Nanobody variants against Brevibacillus adenosylcobinamide amidohydrolase

The target was adenosylcobinamide amidohydrolase from Brevibacillus, possibly a single domain of it. The site comprised a C-terminal helix, the end of another helix and nearby loops.

Target sequence: MQFIKDWYLDVNEKRVLIHYPKGFRACSSAVFGGGISEAKWVLNQYVGKSYLSDNPEEDIRRFVLQNQAIPEQTIGLLTAACVEDVGVSTLKGDEFELCAIVTTGVGNAARAGTVEQRYNAYAAGTINTVVFIDGNLTDGALVNAVITATEAKTIALAEMGISDGEGRGATGTTTDAIVVAATCDQSHYQSVHPYAGTATNLGHAIACAVRDATRMALTHELNRKERRSAE

Starting nanobody (VHH) sequence: QLQLVESGGGLVQPGGSLRLSCEASGFTISFLLMGWYRQAPGKQRELVAFINVFDFIRYADSVKGRFTISRDNAKNTVYLQMNSLRPEDTAIYYCAAIGFDGAEPRRYWGKGTPVTVSS

In silico complex, binder last:
């Protein structure tokens, strides 16, 4: 399904797959293909709460090949979250269009700066945030967008009342990851965005999209609870 | 701890109207799924209406066009406006909420408010 010009988003119960045939530049904490990089795919693969691996990069490489993508051109993430609960939010602004795609698994919810290690052996939750931007961003703006998206994720959790195992307000999980990708396609847009902070038009749109997609994913989990109990 | 208190039930003639209220305390309803269920004597509890965090609403087929769910976040209250009431609507009406308790989804029930529709 195509939501942004010239890109493809495909979601099933096992993974989120993004393809931009022309390629994109990204800043990410992804375990596979992370850092500042260029790619053509983003894969967010379900592995379940019992997943254990000495070599998650090799596992992701196999998943990439199973999805007919090219490992050297892919940014890969693993999630224990229910992928069918994915939150998706699209916003269009001046000289950009973007989509936030969030899977949430909050079983190992944590407050930054207060984490003790007692949940690392038993928790399987994670929050994987992908922000795909059709727009021209500098590398500094990509890093700035990661900051802005992280703030928006944290506010979404606070608004939904998520707490850690000690009842403190959570800021994420112990295994969160984020991908910010930009097409940098001068045939689509001409203006360059040097900043993506919360007070810029681009940063405001990123924050709104990530906050809404994160809340949507959490609300889908609540909907599954409602339907299961009613049935 | 979340508490749900229903009010507005009672006896009404067929064709009449009632407005049920459910006031929540302990949590803000703006981040909860809120809904109404009903249970007639000898029958299973059934969904009447619910409203989610994004204000998407779903009604049971039997009440569409006659009942309206709404919420007032400032008063921490959800409403069920029941119009064109029928004897088949006679039941105990329960307010329900679903939200996160820590990191786990949890369902909460009110104690219920009886509605009787009879001549």
């Amino acid at each position: 399904m195509q939501f942004i010009k010239d890109w493809y988003l495909d979601v099933n119960e096992k993974r989120v797959l993004i393809h931009y045939p022309k390629g994109f530049r990204a800043c990410s904490s992804a375990v596979f293909g992370g850092g500042i990089s260029e790619a053509k795919w983003v894969l967010n693969q379900y592995v379940g709460k019992s997943y254990l691996s000495d070599n998650p990069e090799e596992d992701i490489r196999r998943f990439v090949l199973q999805n007919q993508a090219i490992p050297e051109q892919t940014i890969g993430l693993l999630t224990a979250a229910c992928v069918e609960d994915v939150g998706v939010s699209t916003l269009k602004g001046d000289e950009f269009e973007l989509c936030a795609i969030v899977t949430t698994g909050v079983g190992n919810a944590a407050r930054a700066g207060t984490v003790e290690q007692r949940y690392n052996a038993y928790a399987a939750g994670t929050i994987n945030t992908v922000v795909f931007i059709d727009g021209n961003l500098t590398d500094g703006a990509l890093v700035n967008a990661v900051i802005t998206a992280t703030e928006a994720k944290t506010i979404a959790l606070a608004e939904m009342g998520i707490s850690d195992g000690e009842g403190r307000g959570a800021t994420g999980t112990t295994t969160d990851a984020i991908v910010v990708a930009a097409t940098c396609d001068q045939s689509h847009y001409q203006s360059v965005h040097p900043y993506a902070g919360t007070a810029t038009n681009l940063g405001h749109a990123i924050a709104c999209a990530v906050r809404d997609a994160t809340r949507m994913a959490l609300t889908h989990e609540l909907n599954r609870k409602e339907r299961r109990s009613a049935e | 701890q979340l508490q749900l208190v229903e009010s507005g039930g009672g006896l009404v003639q067929p064709g009449g109207s009632l407005r049920l209220s459910c006031e929540a305390s302990g949590f803000t309803i703006s981040f909860l799924l809120m809904g109404w269920y009903r249970q007639a004597p000898g029958k299973q509890r059934e969904l009447v209406a619910f409203i989610n965090v994004f204000d998407f609403i779903r009604y049971a087929d039997s009440v569409k066009g006659r009942f309206t769910i709404s919420r007032d976040n400032a008063k921490n209250t959800v409403y069920l406006q029941m119009n064109s009431l029928r004897p088949e609507d006679t039941a105990i009406y329960y307010c329900a909420a679903i939200g996160f308790d820590g990191a786990e989804p949890r369902r909460y029930w009110g104690k219920g408010t009886p509605v009787t529709v009879s001549s």

Numbering was sequential along each chain and followed no antibody scheme. All structures and effects reported here came from computational prediction of the interface, and none was measured. Each trial was made from, and compared with, the best design so far, termed the template.

Trial 1. Replacement of F with L at binder position 54 (CDR2) was predicted to destabilize the complex and was not kept. F54 had rested against R215 and M216 of the target helix. The variant could not be placed reliably, so loss of aromatic packing in this background was only a possible explanation.

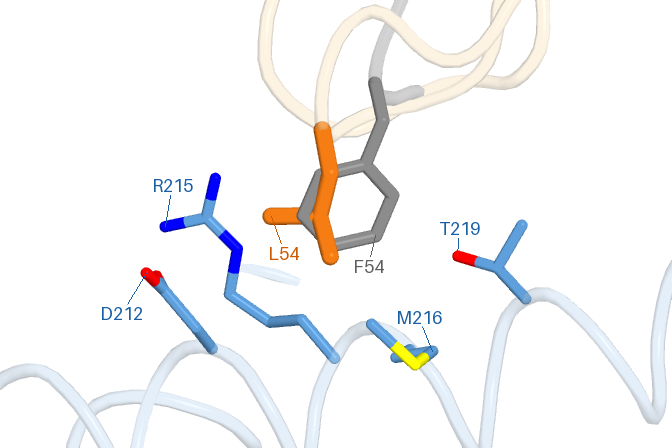
F to L at position 54 beside target R215 and M216, with the old side chain gray, the new one orange and target residues blue. Each close-up shows one of several predicted models, with close polar atoms joined by dashes; the text follows the consensus of the predictions, so the two can differ.

Trial 2. Together, F to H at position 31 (CDR1), F to Q at 54 and I to F at 98 (CDR3) greatly reduced predicted binding. In the template, F31 had contacted target E159 and M160, F54 target R215 and M216, and I98 target L222 and E226. No dependable binding geometry emerged. Added polarity near the methionines or crowding at 98 may have contributed.

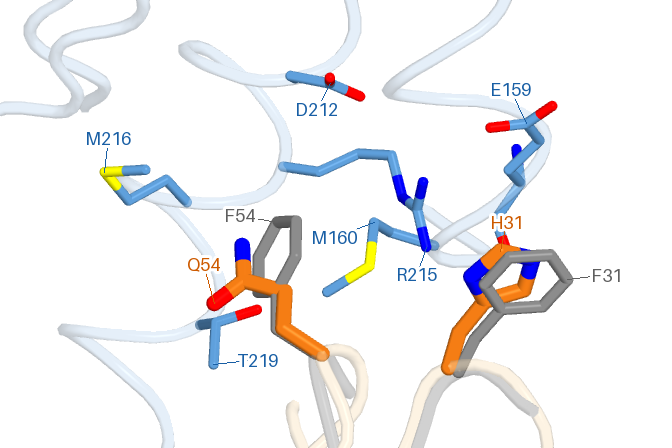
F to Q at position 54 and F to H at 31, overlaid on the template pose near target E159, M160, R215 and M216.

Trial 3. A CDR3 variant with I to F at position 98, F to D at 100 and A to K at 103 was strongly disfavored by the calculation. F100 had lain against target M160, I162, L218, E221 and L222, and A103 against target V106. A carboxylate would suit the largely nonpolar surroundings of F100 poorly, but the variant's placement was uncertain and no replacement was isolated.

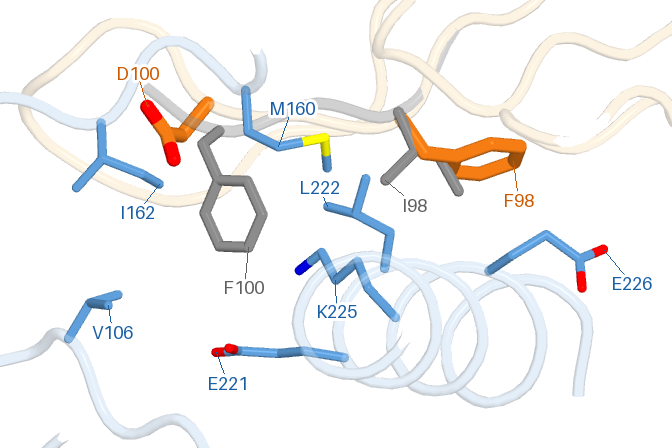
F to D at position 100 and I to F at 98, overlaid on the template pose near target I162, E221, L222 and E226.

Trial 4. Replacement of N with D at position 52 (CDR2) was expected to enhance affinity, and this variant became the template. Both side chains lay against target T219, while binder F50 gained contact with target E226. The new carboxylate may have suited the polar surroundings, which included target N223, although the residue's unchanged contact did not explain the gain.

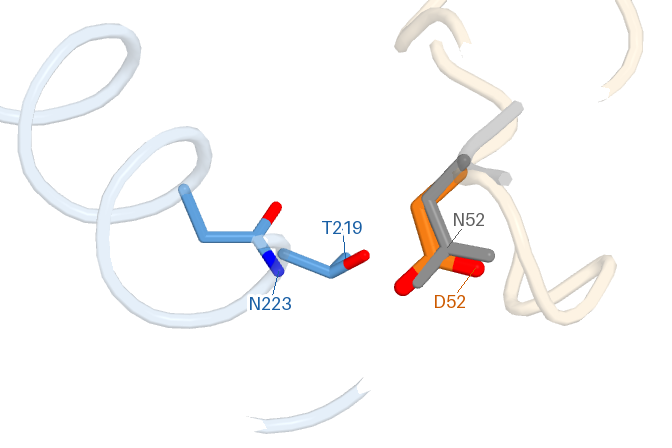
N to D at position 52, with target T219 and N223.

Trial 5. With V to A at position 53, G to R at 99 and A to G at 103, the nanobody was predicted to bind more weakly. Packing of V53 on target T219 and of A103 on target V106 dwindled to marginal contact, and R99 only grazed target M160, G161 and L222. Gains elsewhere, including a salt bridge from binder R107 to target E226, apparently did not compensate.

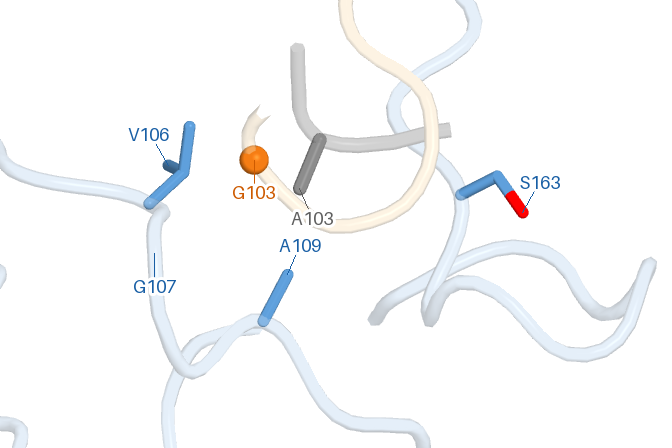
A to G at position 103, with target V106, G107, A109 and S163.

Trial 6. Replacement of G with M at position 99 left predicted binding essentially unchanged, and the template was retained. Glycine had only brushed target L222, whereas methionine lay against target M160 and G161. However, binder F31 lost contact with target M160, and binder R58 lost its salt bridge to target E226, suggesting that gains and losses roughly cancelled.

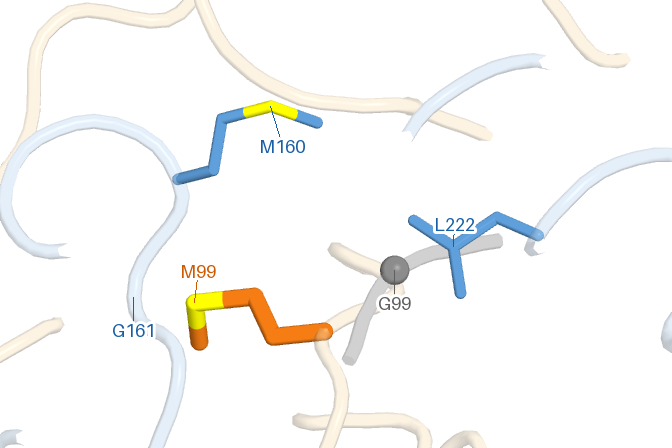
G to M at position 99, with target M160, G161 and L222.

Trial 7. Replacement of S with R at position 30 (CDR1) was expected to reduce affinity. Serine had lightly touched target R215, while arginine found no stable partner, and binder V53 lost its packing on target T219. That loss may have outweighed a new salt bridge between binder R107 and target E226.

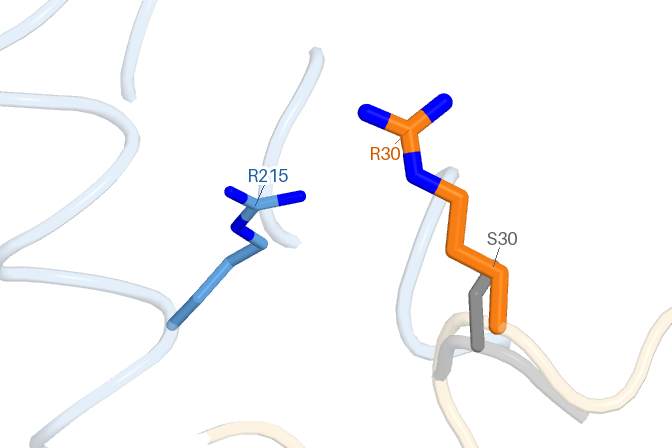
S to R at position 30, with target R215.

Trial 8. The combination of F to L at position 31, F to Y at 100 and R to N at 107 was predicted to destabilize the complex. L31 kept contact with target E159 but lost target M160 and R215. Y100 remained well packed and added hydrogen bonds to target E221 and the L218 backbone, while N107 preserved a hydrogen bond to target S229. Reduced coverage at 31 or the cost of burying a hydroxyl at 100 could have been responsible.

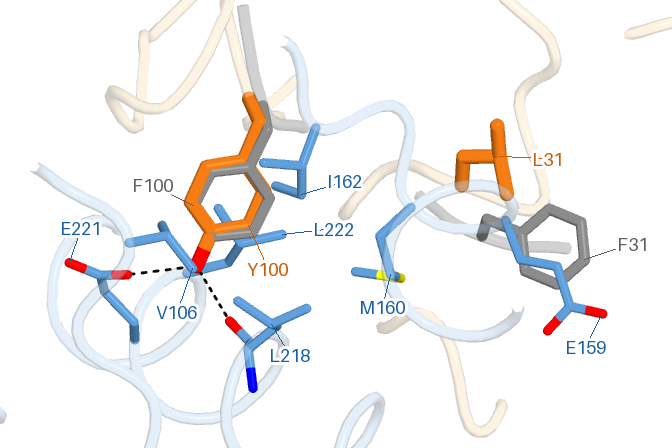
F to Y at position 100 and F to L at 31, with target E159, M160, L218 and E221.

Trial 9. On its own, G to R at position 99 was disfavored by the calculation. Arginine exchanged a marginal contact with target L222 for a hydrogen bond to the backbone of target G161, and other polar contacts formed with target K225 and E226. Binder F31, F50 and V53 lost packing on target M160, E226 and T219, respectively, which perhaps cost more than was gained.

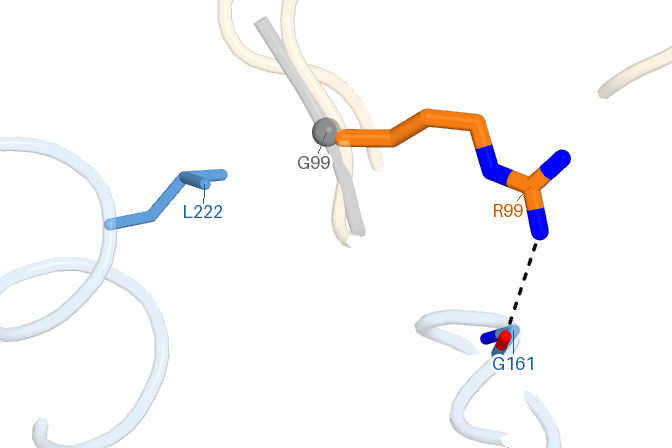
G to R at position 99, with target G161 and L222.

Trial 10. Combining S to R at position 30, F to L at 54 and G to R at 99 improved predicted binding, and all three entered the template. L54 kept contact with target M216 and T219 but not R215, and R99 again bonded to the target G161 backbone. R30 lay near the like-charged target R215. Binder A103 gained a backbone hydrogen bond to target K225, and target E226 traded contacts with binder Y37, F50 and R58 for contacts with P105 and R107. Each replacement had been disfavored alone, although L54 was tested before D52 was present. Binder V53 still packed on target T219, unlike in trials 7 and 9, so the combination may have seated differently, but the contacts did not fully explain the reversal.

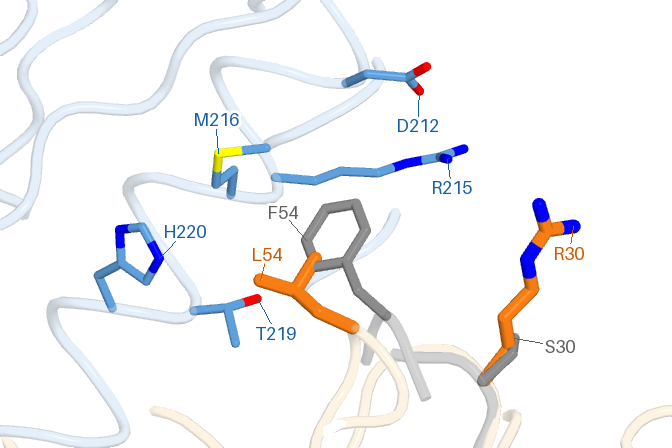
F to L at position 54 and S to R at 30, with target R215, M216 and T219.

Trial 11. A variant carrying D to E at position 52, V to P at 53 and R to D at 99 was predicted to bind much more weakly. In the template, D52 had hydrogen-bonded to target N223, V53 had contacted target M160 and T219, and R99 had bonded to the target G161 backbone. No reliable complex was obtained. Proline may have distorted CDR2, glutamate may have been too long, and aspartate could not donate a hydrogen bond as arginine could.

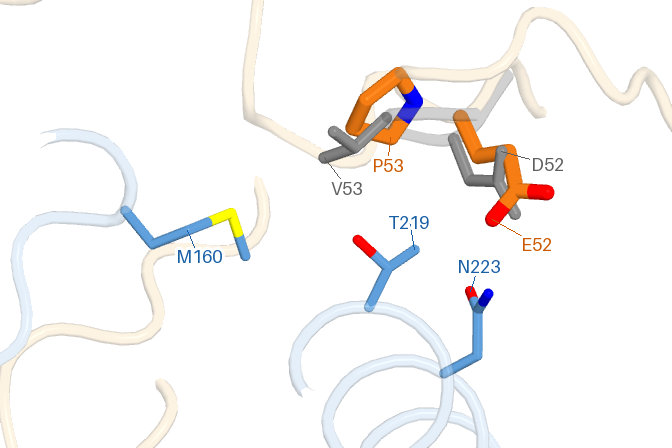
D to E at position 52 and V to P at 53, overlaid on the template pose near target M160, T219 and N223.

Trial 12. Together, F to D at position 31, L to F at 54 and G to I at 102 were expected to reduce affinity sharply. F31 had covered target E159, M160 and R215, L54 had met target M216 and T219, and G102 had skimmed target V106. The variant's orientation was unresolved. Because earlier templates accommodated F54, an acid near target E159 or added bulk at 102 seemed likelier causes.

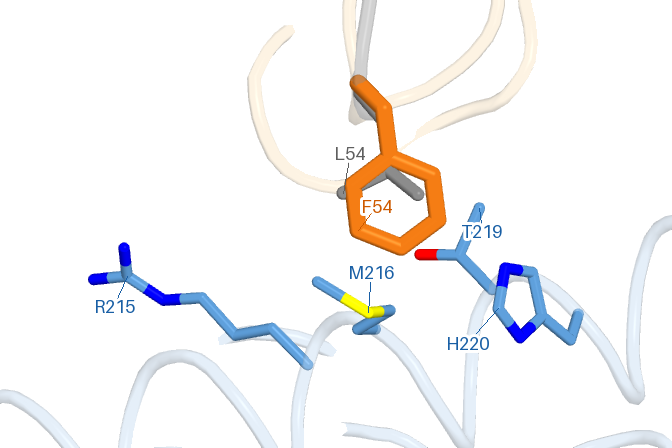
L to F at position 54, overlaid on the template pose near target R215, M216, T219 and H220.

Trial 13. The calculation strongly disfavored R to E at position 30 combined with L to F at 33 and D to V at 52. E30 made no lasting contact, despite having the opposite charge to target R215. F33 kept target L222 but exchanged N223 for M160 and T219, and V52 touched target T219 without the hydrogen bond to N223. Disrupted contacts around that asparagine were a plausible contributor, although binder F56 now lay against it.

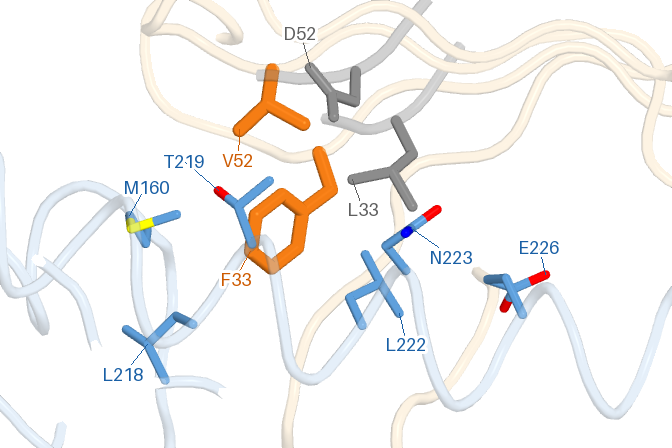
L to F at position 33 and D to V at 52, with target M160, T219, L222 and N223.

Trial 14. Replacement of F with T at position 56 (CDR2) was predicted to stabilize the complex and was carried forward. Neither residue touched the target consistently, so the contacts offered no explanation. An indirect effect of the smaller, more polar side chain on CDR2 was possible.

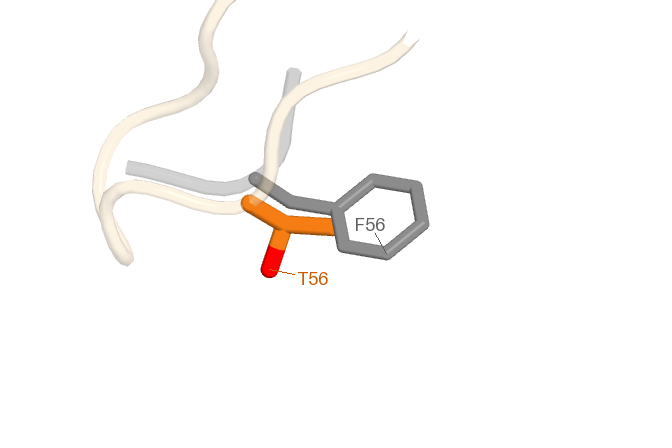
F to T at position 56, with no target residue close enough to be drawn.

Trial 15. Replacement of F with L at position 100 greatly reduced predicted binding. Leucine retained target I162, E221 and L222 but no longer reached V106 or L218. Binder L33 and I98 also lost contact with target N223 and L222, respectively. New hydrogen bonds elsewhere did not compensate, suggesting that this hydrophobic patch needed the full reach of the phenyl ring.

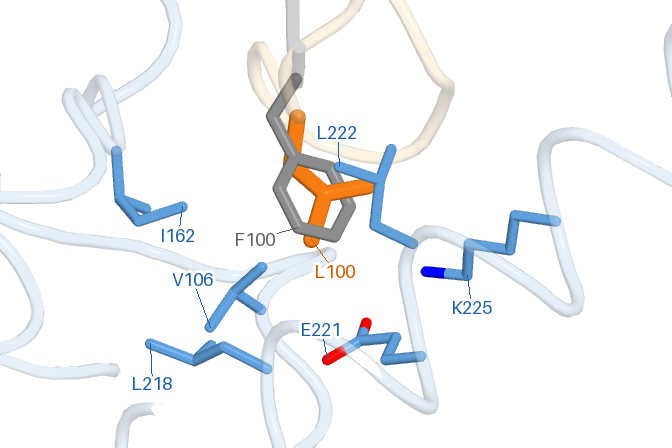
F to L at position 100, with target V106, I162, L218, E221 and L222.

Trial 16. With A to T at position 103, the nanobody was predicted to bind more weakly, and alanine was retained. Threonine preserved the backbone hydrogen bond to target K225 and added packing on target V106 and G107, while binder G102 bonded to target S163. Binder F27 lost contact with target G161, but the contacts did not clearly account for the decline.

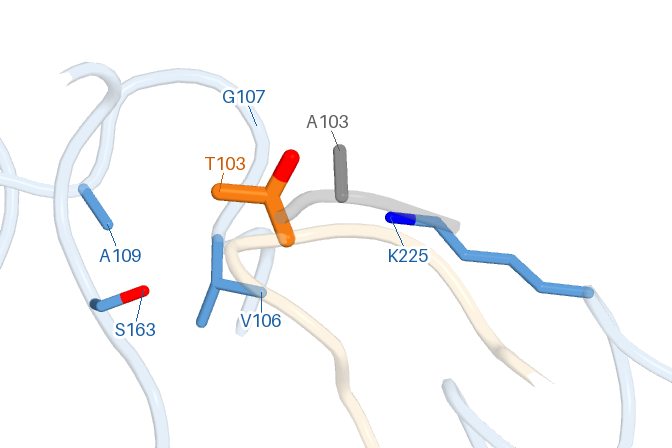
A to T at position 103, with target V106, G107, S163 and K225.

The best design was that of trial 14, which was predicted to bind far more tightly than the starting nanobody and had a confidently modelled interface. It carried S to R at position 30, N to D at 52, F to L at 54, F to T at 56 and G to R at 99.

Final sequence: QLQLVESGGGLVQPGGSLRLSCEASGFTIRFLLMGWYRQAPGKQRELVAFIDVLDTIRYADSVKGRFTISRDNAKNTVYLQMNSLRPEDTAIYYCAAIRFDGAEPRRYWGKGTPVTVSS

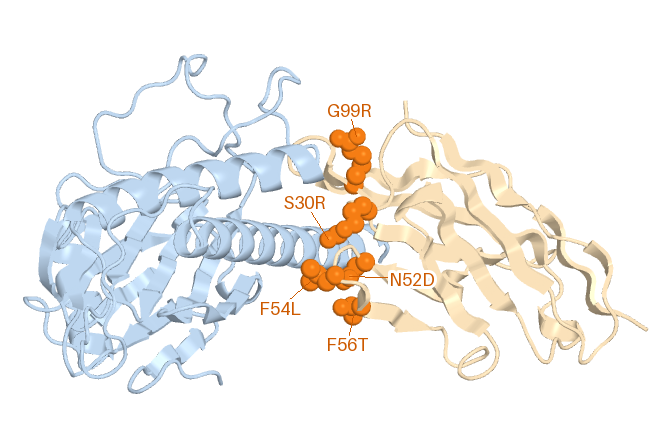
The final complex, with the target pale blue, the binder pale orange and side chains differing from the start as orange spheres.

Overall, the predictions favored a hydrophobic center, with phenylalanine at binder position 100 against target V106, I162, L218 and L222, and aliphatic L33 and I98 also meeting target L222. In the best design, aromatic F31 and aliphatic V53 covered target M160, and L54 covered target M216 and T219. Polar contacts surrounded this packing: binder D52 with target N223, binder R99 with the target G161 backbone, the binder A103 backbone with target K225, and binder R107 with target E226. Aspartate at 52 and threonine at 56 were favored individually, whereas R30, L54 and R99 were favored only as a set. The calculations argued against leucine at 100, threonine at 103, and combinations that removed the phenyl ring at 31, enlarged 33 or 98, or put an acid at 100. Additional hydrogen bonds did not reliably improve predicted binding when existing packing was lost.